The target is a DUF1858 domain-containing protein from the FCB group.

Target sequence: MKKLITPDILIEDLVREFPELVGPLKDEGIVCLACGEPVWGTLGAQAEEKGITEIDDLVARMNTFLSATELTEN

Starting nanobody (VHH), numbered sequentially along the chain: QVQLQESGGGLVQPGGSLRLSCAASGFTLGYSYMSWVRQAPGEGREWVSSINGETGSTYYADSVKGRFTIARDNVKNTLYLLMDSLKSDDTAVYYCARIDMGEEAVSWGQGTQVTVSS

Here is the predicted structure of the unmutated complex.
């Protein structure tokens, strides 16, 4: 099944569907959880608020992480 | 050549414990993200745990928090998954994976079977 995200994904959905990304995103400066609760808004909005200028590069790295933490069938 | 070899799996009763090992060669663990991923028969793959090699920060899926511990030994170049309070839902083949975010490179092992059954 797919394991791809875009800048439009809500952080709430990201934490639910792709929990493996919470750590790597925190290392990039994007906090997905505050006091145990998902942060409001989209990944892109949070990246912009944190001054991340290359959201497409960030998304590509996260999608690489997703492919690497799920074993491909073929 | 980068290689990962999992071991330590086996048959265990519910409530039991196991320690999985992932021996690494061809690279140094301390600078890579390392992950454990599992796949139960007839199921999709499920992320279990990750460790950031540079910072030592650890991350866990909600289904295993409080029961599993990811650890590493940089002298032996080996990743571990310490599994306690095992449940039948933990039955799966467990794989370790190395992720180099900078080079966008991924390696994983062949897996070790864990079976939790009475």

Every structure and outcome here comes from computation, and none has been measured in an experiment.

The first mutant carries M101V in the binder's CDR3, where the methionine rests against the target's R61 and F65. The modelled interface deteriorates, and the starting design remains the baseline, the best design so far and the one on which each new mutation is made. The valine mutant has no reliable pose on the target. A short, branched side chain probably cannot cover the distance that the flexible methionine spans.

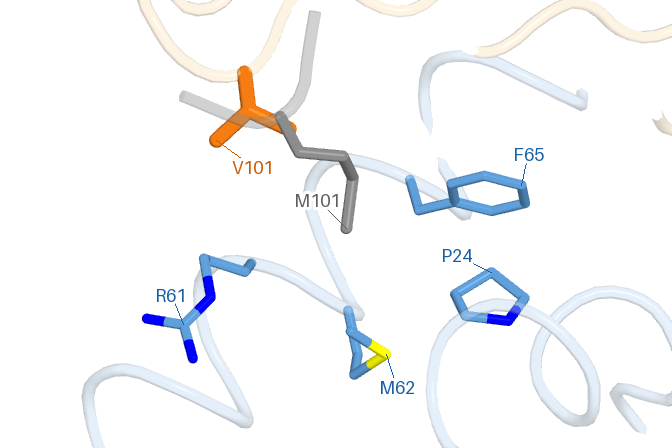
M101V laid onto the baseline pose near target residues P24, R61, M62 and F65, with the old side chain in gray, the new one in orange and the target's residues in blue. Throughout, dashed lines are the polar contacts of just the one model drawn; the discussion ignores those that don't recur across predictions.

Y33L changes a CDR1 tyrosine that lies against the target's P24 and F65 and forms a hydrogen bond with its D27. With leucine here, the modelled interface deteriorates. The mutant cannot be placed with confidence, so the reason has to be inferred from the tyrosine's contacts. Leucine is still hydrophobic, but it has neither a flat ring to lay against proline and phenylalanine nor a hydroxyl to offer the aspartate.

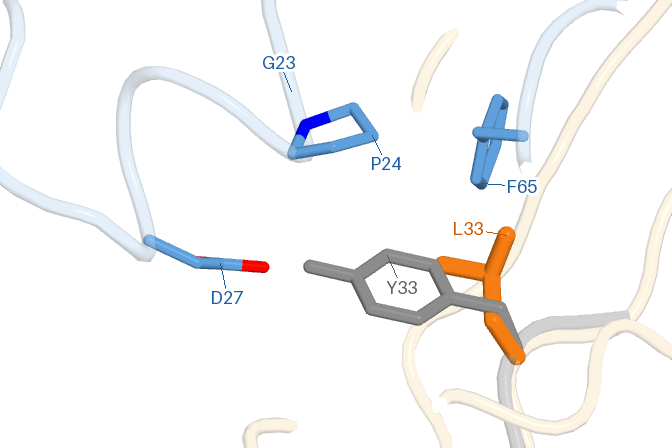
Y33L laid onto the baseline pose, with target residues G23, P24, D27 and F65.

In CDR2, T55G removes the side chain of a threonine that makes no consistent contact with the target. The modelled interface deteriorates, and no dependable pose emerges. The contacts do not explain this result, although glycine allows more backbone motion and might loosen the loop.

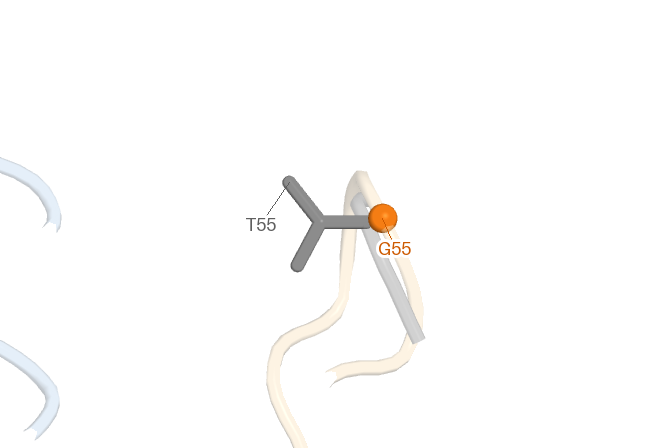
T55G laid onto the baseline pose, with no target residue close enough to be drawn.

A105T puts a threonine in CDR3, replacing an alanine that has no regular partner on the target. The modelled interface improves, and A105T is carried forward in the new baseline. The threonine only grazes the target's T64, which seems too little to account for the gain. Its branched side chain may help shape the loop between the binder's E104 and V106, both of which do lie against the target.

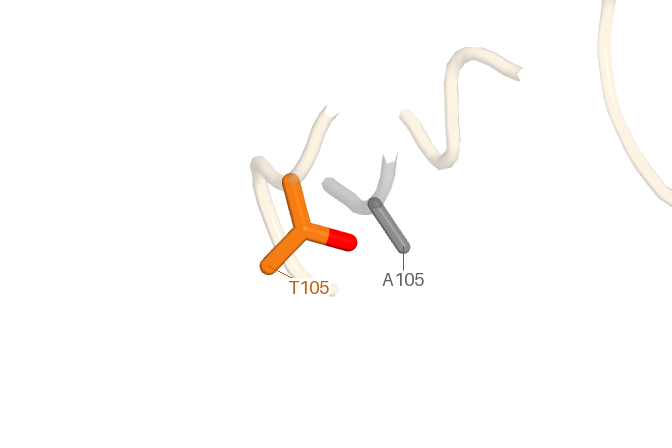
A105T in the binder's CDR3, with no target residue near enough to be shown.

Next comes A97H, at the base of CDR3, where the alanine makes only glancing contact with the target's A68. The modelled interface deteriorates sharply. There is no trustworthy pose from which to read new contacts, but a rigid imidazole ring probably needs more room than this site has. A residue that contributes little contact can still matter by being small.

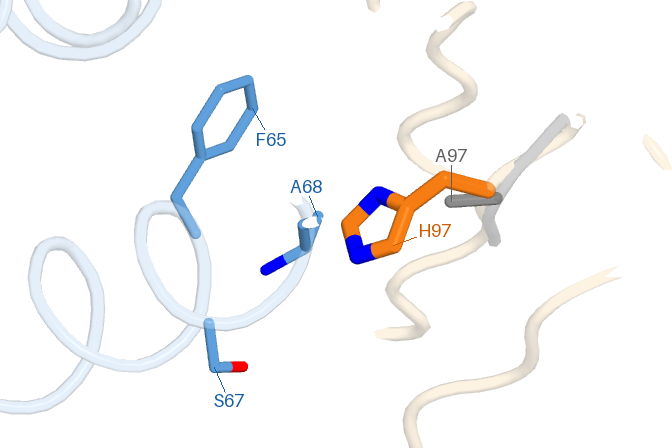
A97H laid onto the baseline pose, with target residues F65, S67 and A68.

Y33T returns to the binder tyrosine that meets the target's P24, F65 and D27. The result is a large deterioration in the modelled interface, and the binder's placement becomes uncertain. Threonine has a hydroxyl, as tyrosine does, but holds it close to the backbone. It is unlikely to reach D27 from there, and it offers little surface to replace the ring.

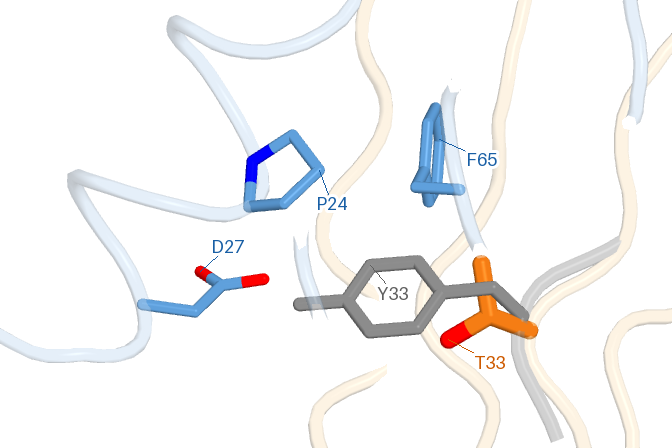
Y33T laid onto the baseline pose, beside the target's P24, D27 and F65.

Y33K replaces the same tyrosine, the hydrogen-bond partner of the target's D27, with a long, positively charged side chain. The modelled interface deteriorates badly, with no convincing pose. Lysine could in principle pair with an aspartate, but its thin, flexible chain is probably a poor match for the target's P24 and F65. Taken together, leucine, threonine and lysine suggest that this site needs broad aromatic packing along with a well-placed polar group.

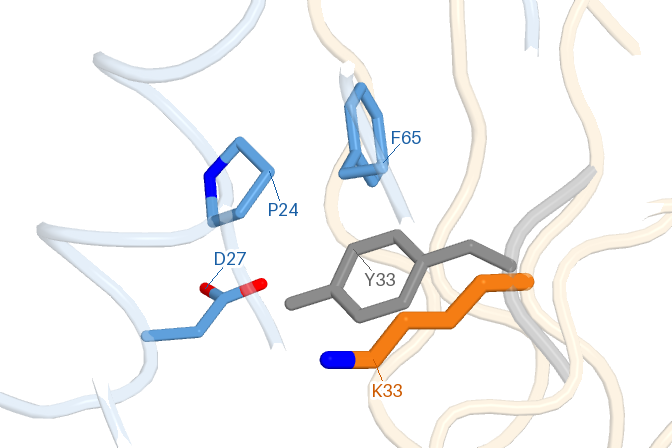
Y33K laid onto the baseline pose, with target residues P24, D27 and F65.

L29S exchanges a CDR1 leucine, which has no lasting contact with the target, for a small polar serine. The modelled interface improves, so the baseline now holds both L29S and A105T. The serine has no steady partner either, and the new contacts appear two residues along. The binder's Y31 now forms a hydrogen bond with the target's E28 and lies against both E28 and R61. The likely explanation is indirect: without the leucine, CDR1 may settle in a way that brings Y31 to the target.

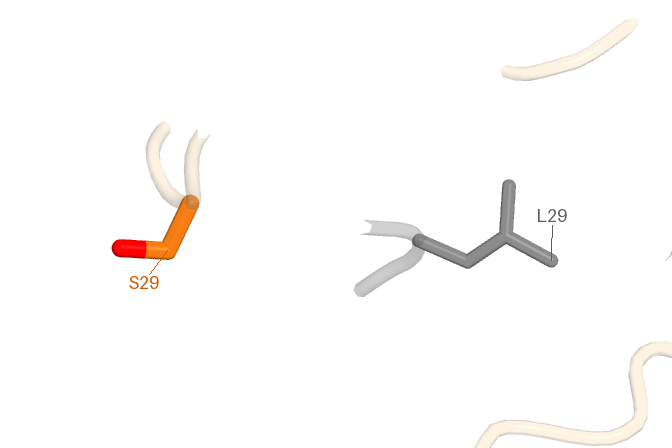
L29S with the earlier binder laid onto the new pose, and no target residue close enough to be drawn.

A97M places a long, flexible side chain where the binder's alanine just brushes the target's A68. Compared with the new baseline, the modelled interface deteriorates. The methionine does press against A68, and the binder's E104 picks up a contact with the target's A60. However, the binder's W108 loses its hydrogen bond to the backbone of A68, and its R45 and V106 no longer pack against the target's T69 and T64, respectively. The added bulk appears to buy a local contact by disturbing the fit around it.

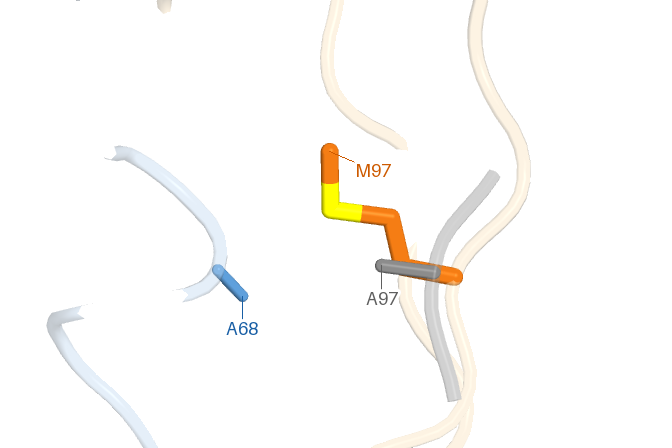
A97M beside target residue A68.

Y31M alters the CDR1 tyrosine that now forms a hydrogen bond with the target's E28 and rests on E28 and R61. Here the modelled interface deteriorates. Methionine makes only faint contact with those target residues. It cannot donate a hydrogen bond to the glutamate, and it probably covers their long side chains less well than a ring does.

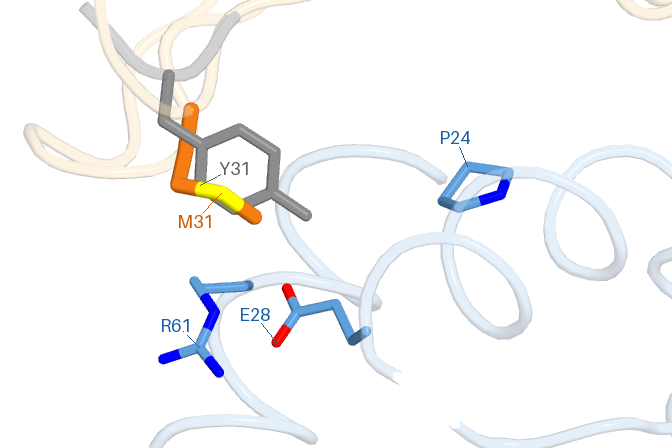
Y31M with target residues P24, E28 and R61.

At the start of CDR2, S50M enlarges a serine that lightly touches the target's F65. The modelled interface deteriorates severely. The methionine settles against the target's P24 and F65, and the binder's E104 reaches the target's A60. Meanwhile the binder's framework gives up contacts: V37 with the target's T69, W47 with its P19, and the hydrogen bond from W108 to its A68 backbone. As with A97M, a larger side chain seems to shift the two proteins out of their close fit.

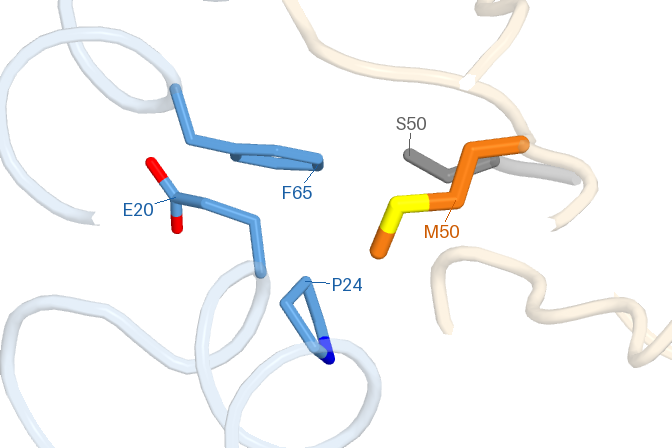
S50M with target residues E20, P24 and F65.

Y31T puts a smaller hydroxyl-bearing residue in place of the binder tyrosine that engages the target's E28 and R61. This mutant's modelled interface deteriorates. The threonine makes no sustained contact with the target, presumably because it is too short. Keeping a functional group is of little use if the side chain cannot carry it to its partner.

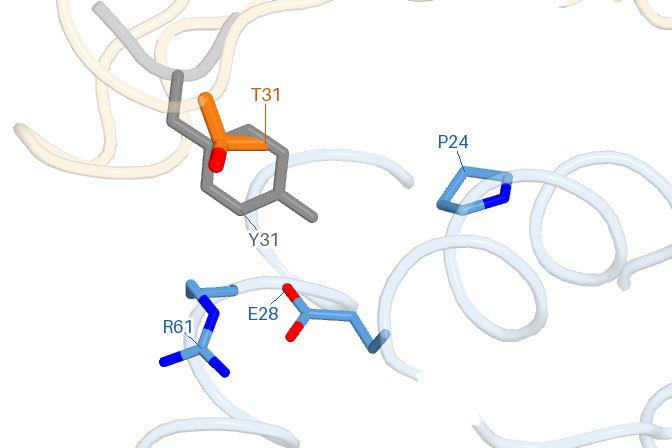
Y31T near the target's P24, E28 and R61.

S50D introduces a negative charge at the binder serine that skims the target's F65. A steep deterioration of the modelled interface follows, and the mutant has no reliable pose. Aspartate is only modestly larger than serine, but space may already be tight. Its charge would also be costly to bury beside a phenylalanine, and it could be repelled by the target's nearby E20.

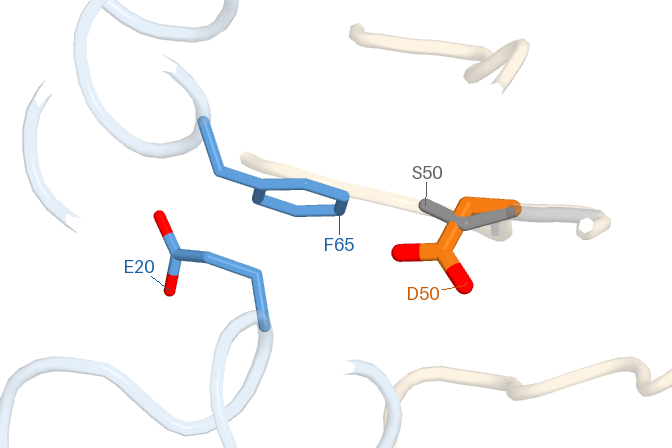
S50D laid onto the baseline pose, with target residues E20 and F65.

S50R brings the opposite charge to the same spot beside the target's F65. The modelled interface again deteriorates greatly, and the binder cannot be positioned with any confidence. Any attraction to the target's E20 is probably outweighed by the difficulty of fitting an arginine. Since hydrophobic, acidic and basic replacements all fare much worse than serine, size is the simplest common explanation.

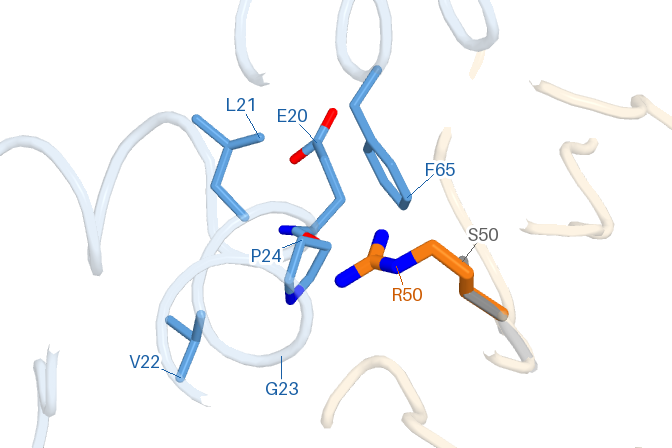
S50R laid onto the baseline pose, with target residues E20, L21, V22, G23, P24 and F65.

A97D swaps the binder alanine next to the target's A68 for an aspartate. The modelled interface deteriorates. Contact with A68 stays marginal, while the target's T69 gains packing from the binder's W47 and loses it from the binder's R45. That exchange suggests a shift in how the framework sits, and a partly buried charge may add to the cost. Histidine, methionine and aspartate are all larger than alanine, and none does as well.

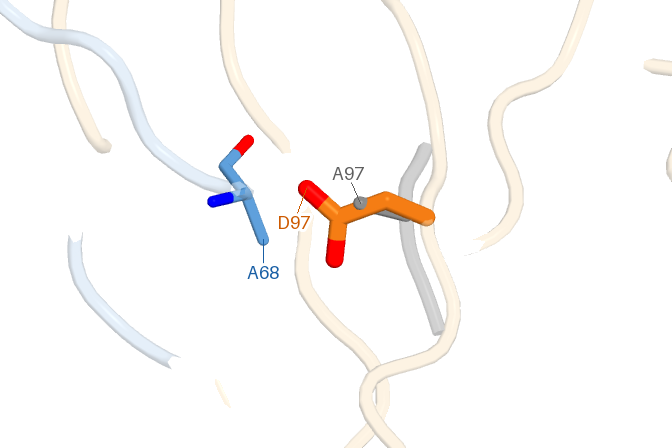
A97D beside the target's A68.

I99L changes a CDR3 isoleucine that nestles against the target's T64, F65 and A68 into its isomer. The modelled interface deteriorates drastically, leaving no dependable pose. Size and hydrophobicity are nearly unchanged, so shape is the likely cause. Isoleucine branches at the first side-chain carbon and leucine at the second, and this patch of the target's helix may fit the former much better.

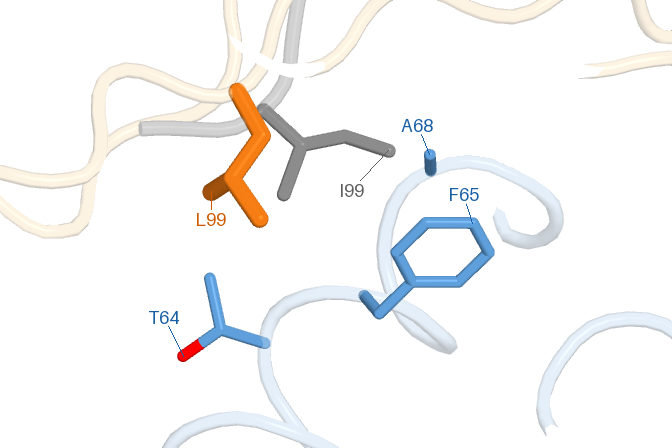
I99L laid onto the baseline pose, with target residues T64, F65 and A68.

S57M lengthens a CDR2 serine that sits just within reach of the target's D27. The modelled interface is essentially unchanged, and the mutation is not carried forward. The methionine finds no regular partner on the target. This position probably lies at the rim, where a long side chain can point into solvent, in contrast to the same substitution at binder position 50.

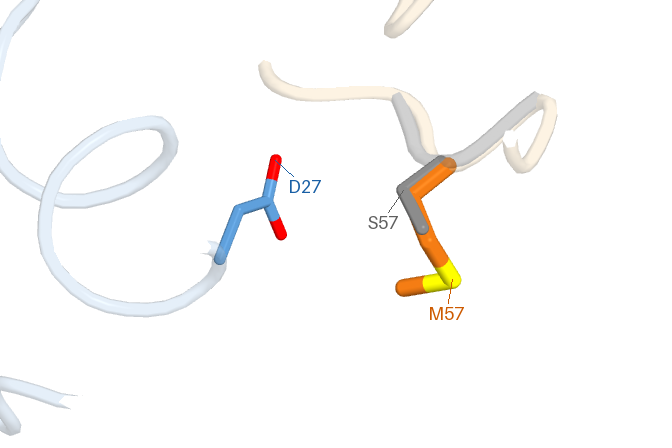
S57M with target residue D27.

Y31E puts a glutamate in place of the binder tyrosine that lies across the target's E28 and R61 and donates a hydrogen bond to E28. With this mutation the modelled interface deteriorates. The glutamate holds no stable contact with the target, so the conceivable salt bridge to R61 does not appear. Repulsion from E28 may play a part, but the loss shared with Y31M and Y31T is the ring and the hydroxyl at its tip.

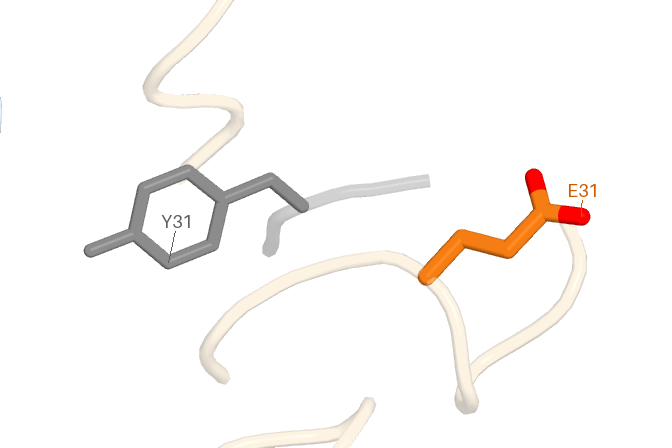
Y31E with the earlier binder laid onto the new pose, and no target residue near enough to be shown.

I99N substitutes a polar amide for the binder isoleucine seated on the target's T64, F65 and A68. The modelled interface deteriorates by a wide margin. Of those partners, asparagine keeps only F65. The target's R61 gains contact with the binder's E104 but loses it with Y31, and the binder's W108 no longer forms its hydrogen bond to the target's A68 backbone. Read alongside I99L, this suggests that the site depends on isoleucine's particular shape as well as its nonpolar surface.

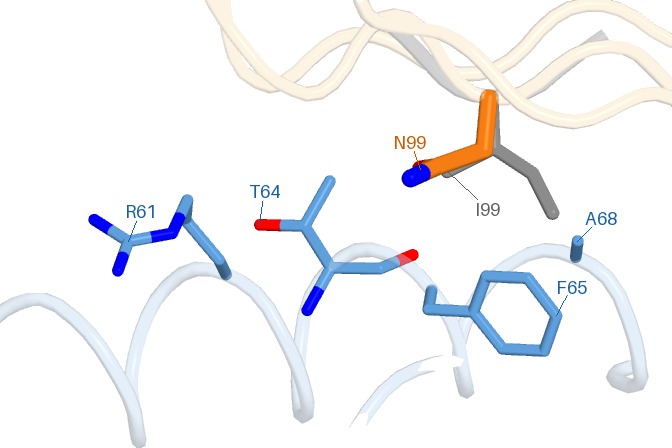
I99N with target residues R61, T64, F65 and A68.

The best design of the series is the baseline carrying L29S and A105T. Its modelled interface is greatly improved over that of the starting design, and is predicted with moderate confidence.

Final sequence: QVQLQESGGGLVQPGGSLRLSCAASGFTSGYSYMSWVRQAPGEGREWVSSINGETGSTYYADSVKGRFTIARDNVKNTLYLLMDSLKSDDTAVYYCARIDMGEETVSWGQGTQVTVSS

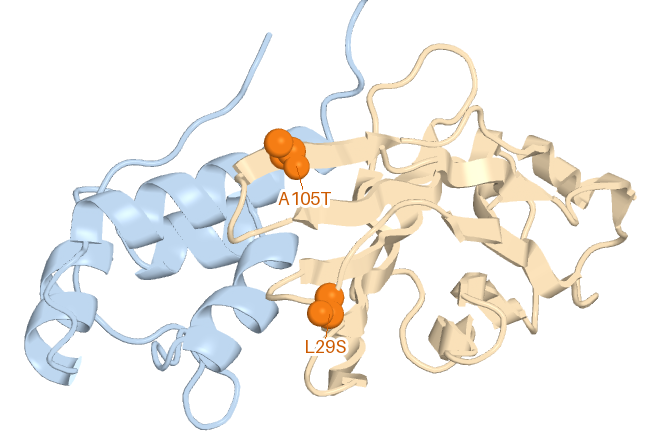
The whole final complex, with the target in pale blue, the binder in pale orange and the side chains changed by L29S and A105T as orange spheres.

Against this target, the predictions favor aromatic side chains, several with polar tips, along the helical stretch from P19 to E28. The binder's Y33 covers the target's P24 and F65 and forms a hydrogen bond with its D27, which also accepts hydrogen bonds from the binder's N52 and Y59. The binder's Y31 combines packing and hydrogen bonding in a similar way at the target's E28, while also leaning on R61. At binder positions 31 and 33, tyrosine outperforms every replacement tried.

Along the target's helix from R61 to A68, the predictions favor hydrophobic side chains of particular shape and reach: isoleucine at binder position 99 and methionine at 101, with E104 and V106 adding further packing. The binder's framework completes the modelled surface, although none of its positions is varied here. Its W47 meets the target's P19 and E20, V37 meets T69, and Y95 and W108 meet L71. The binder's W108 and R45 also form hydrogen bonds to the target's backbone at A68 and T69, and R45 makes a salt bridge with the target's E70.

The predictions also favor keeping the binder's S50 and A97 small, and choosing serine at 29 and threonine at 105, probably for their effects on the loops. The changes to avoid are added bulk or charge at 50 and 97, loss of the tyrosines at 31 and 33, a reshaped or polar side chain at 99, a shorter one at 101, and glycine at 55. A new contact at one position is worth little in these models if it costs the fit of the surrounding interface.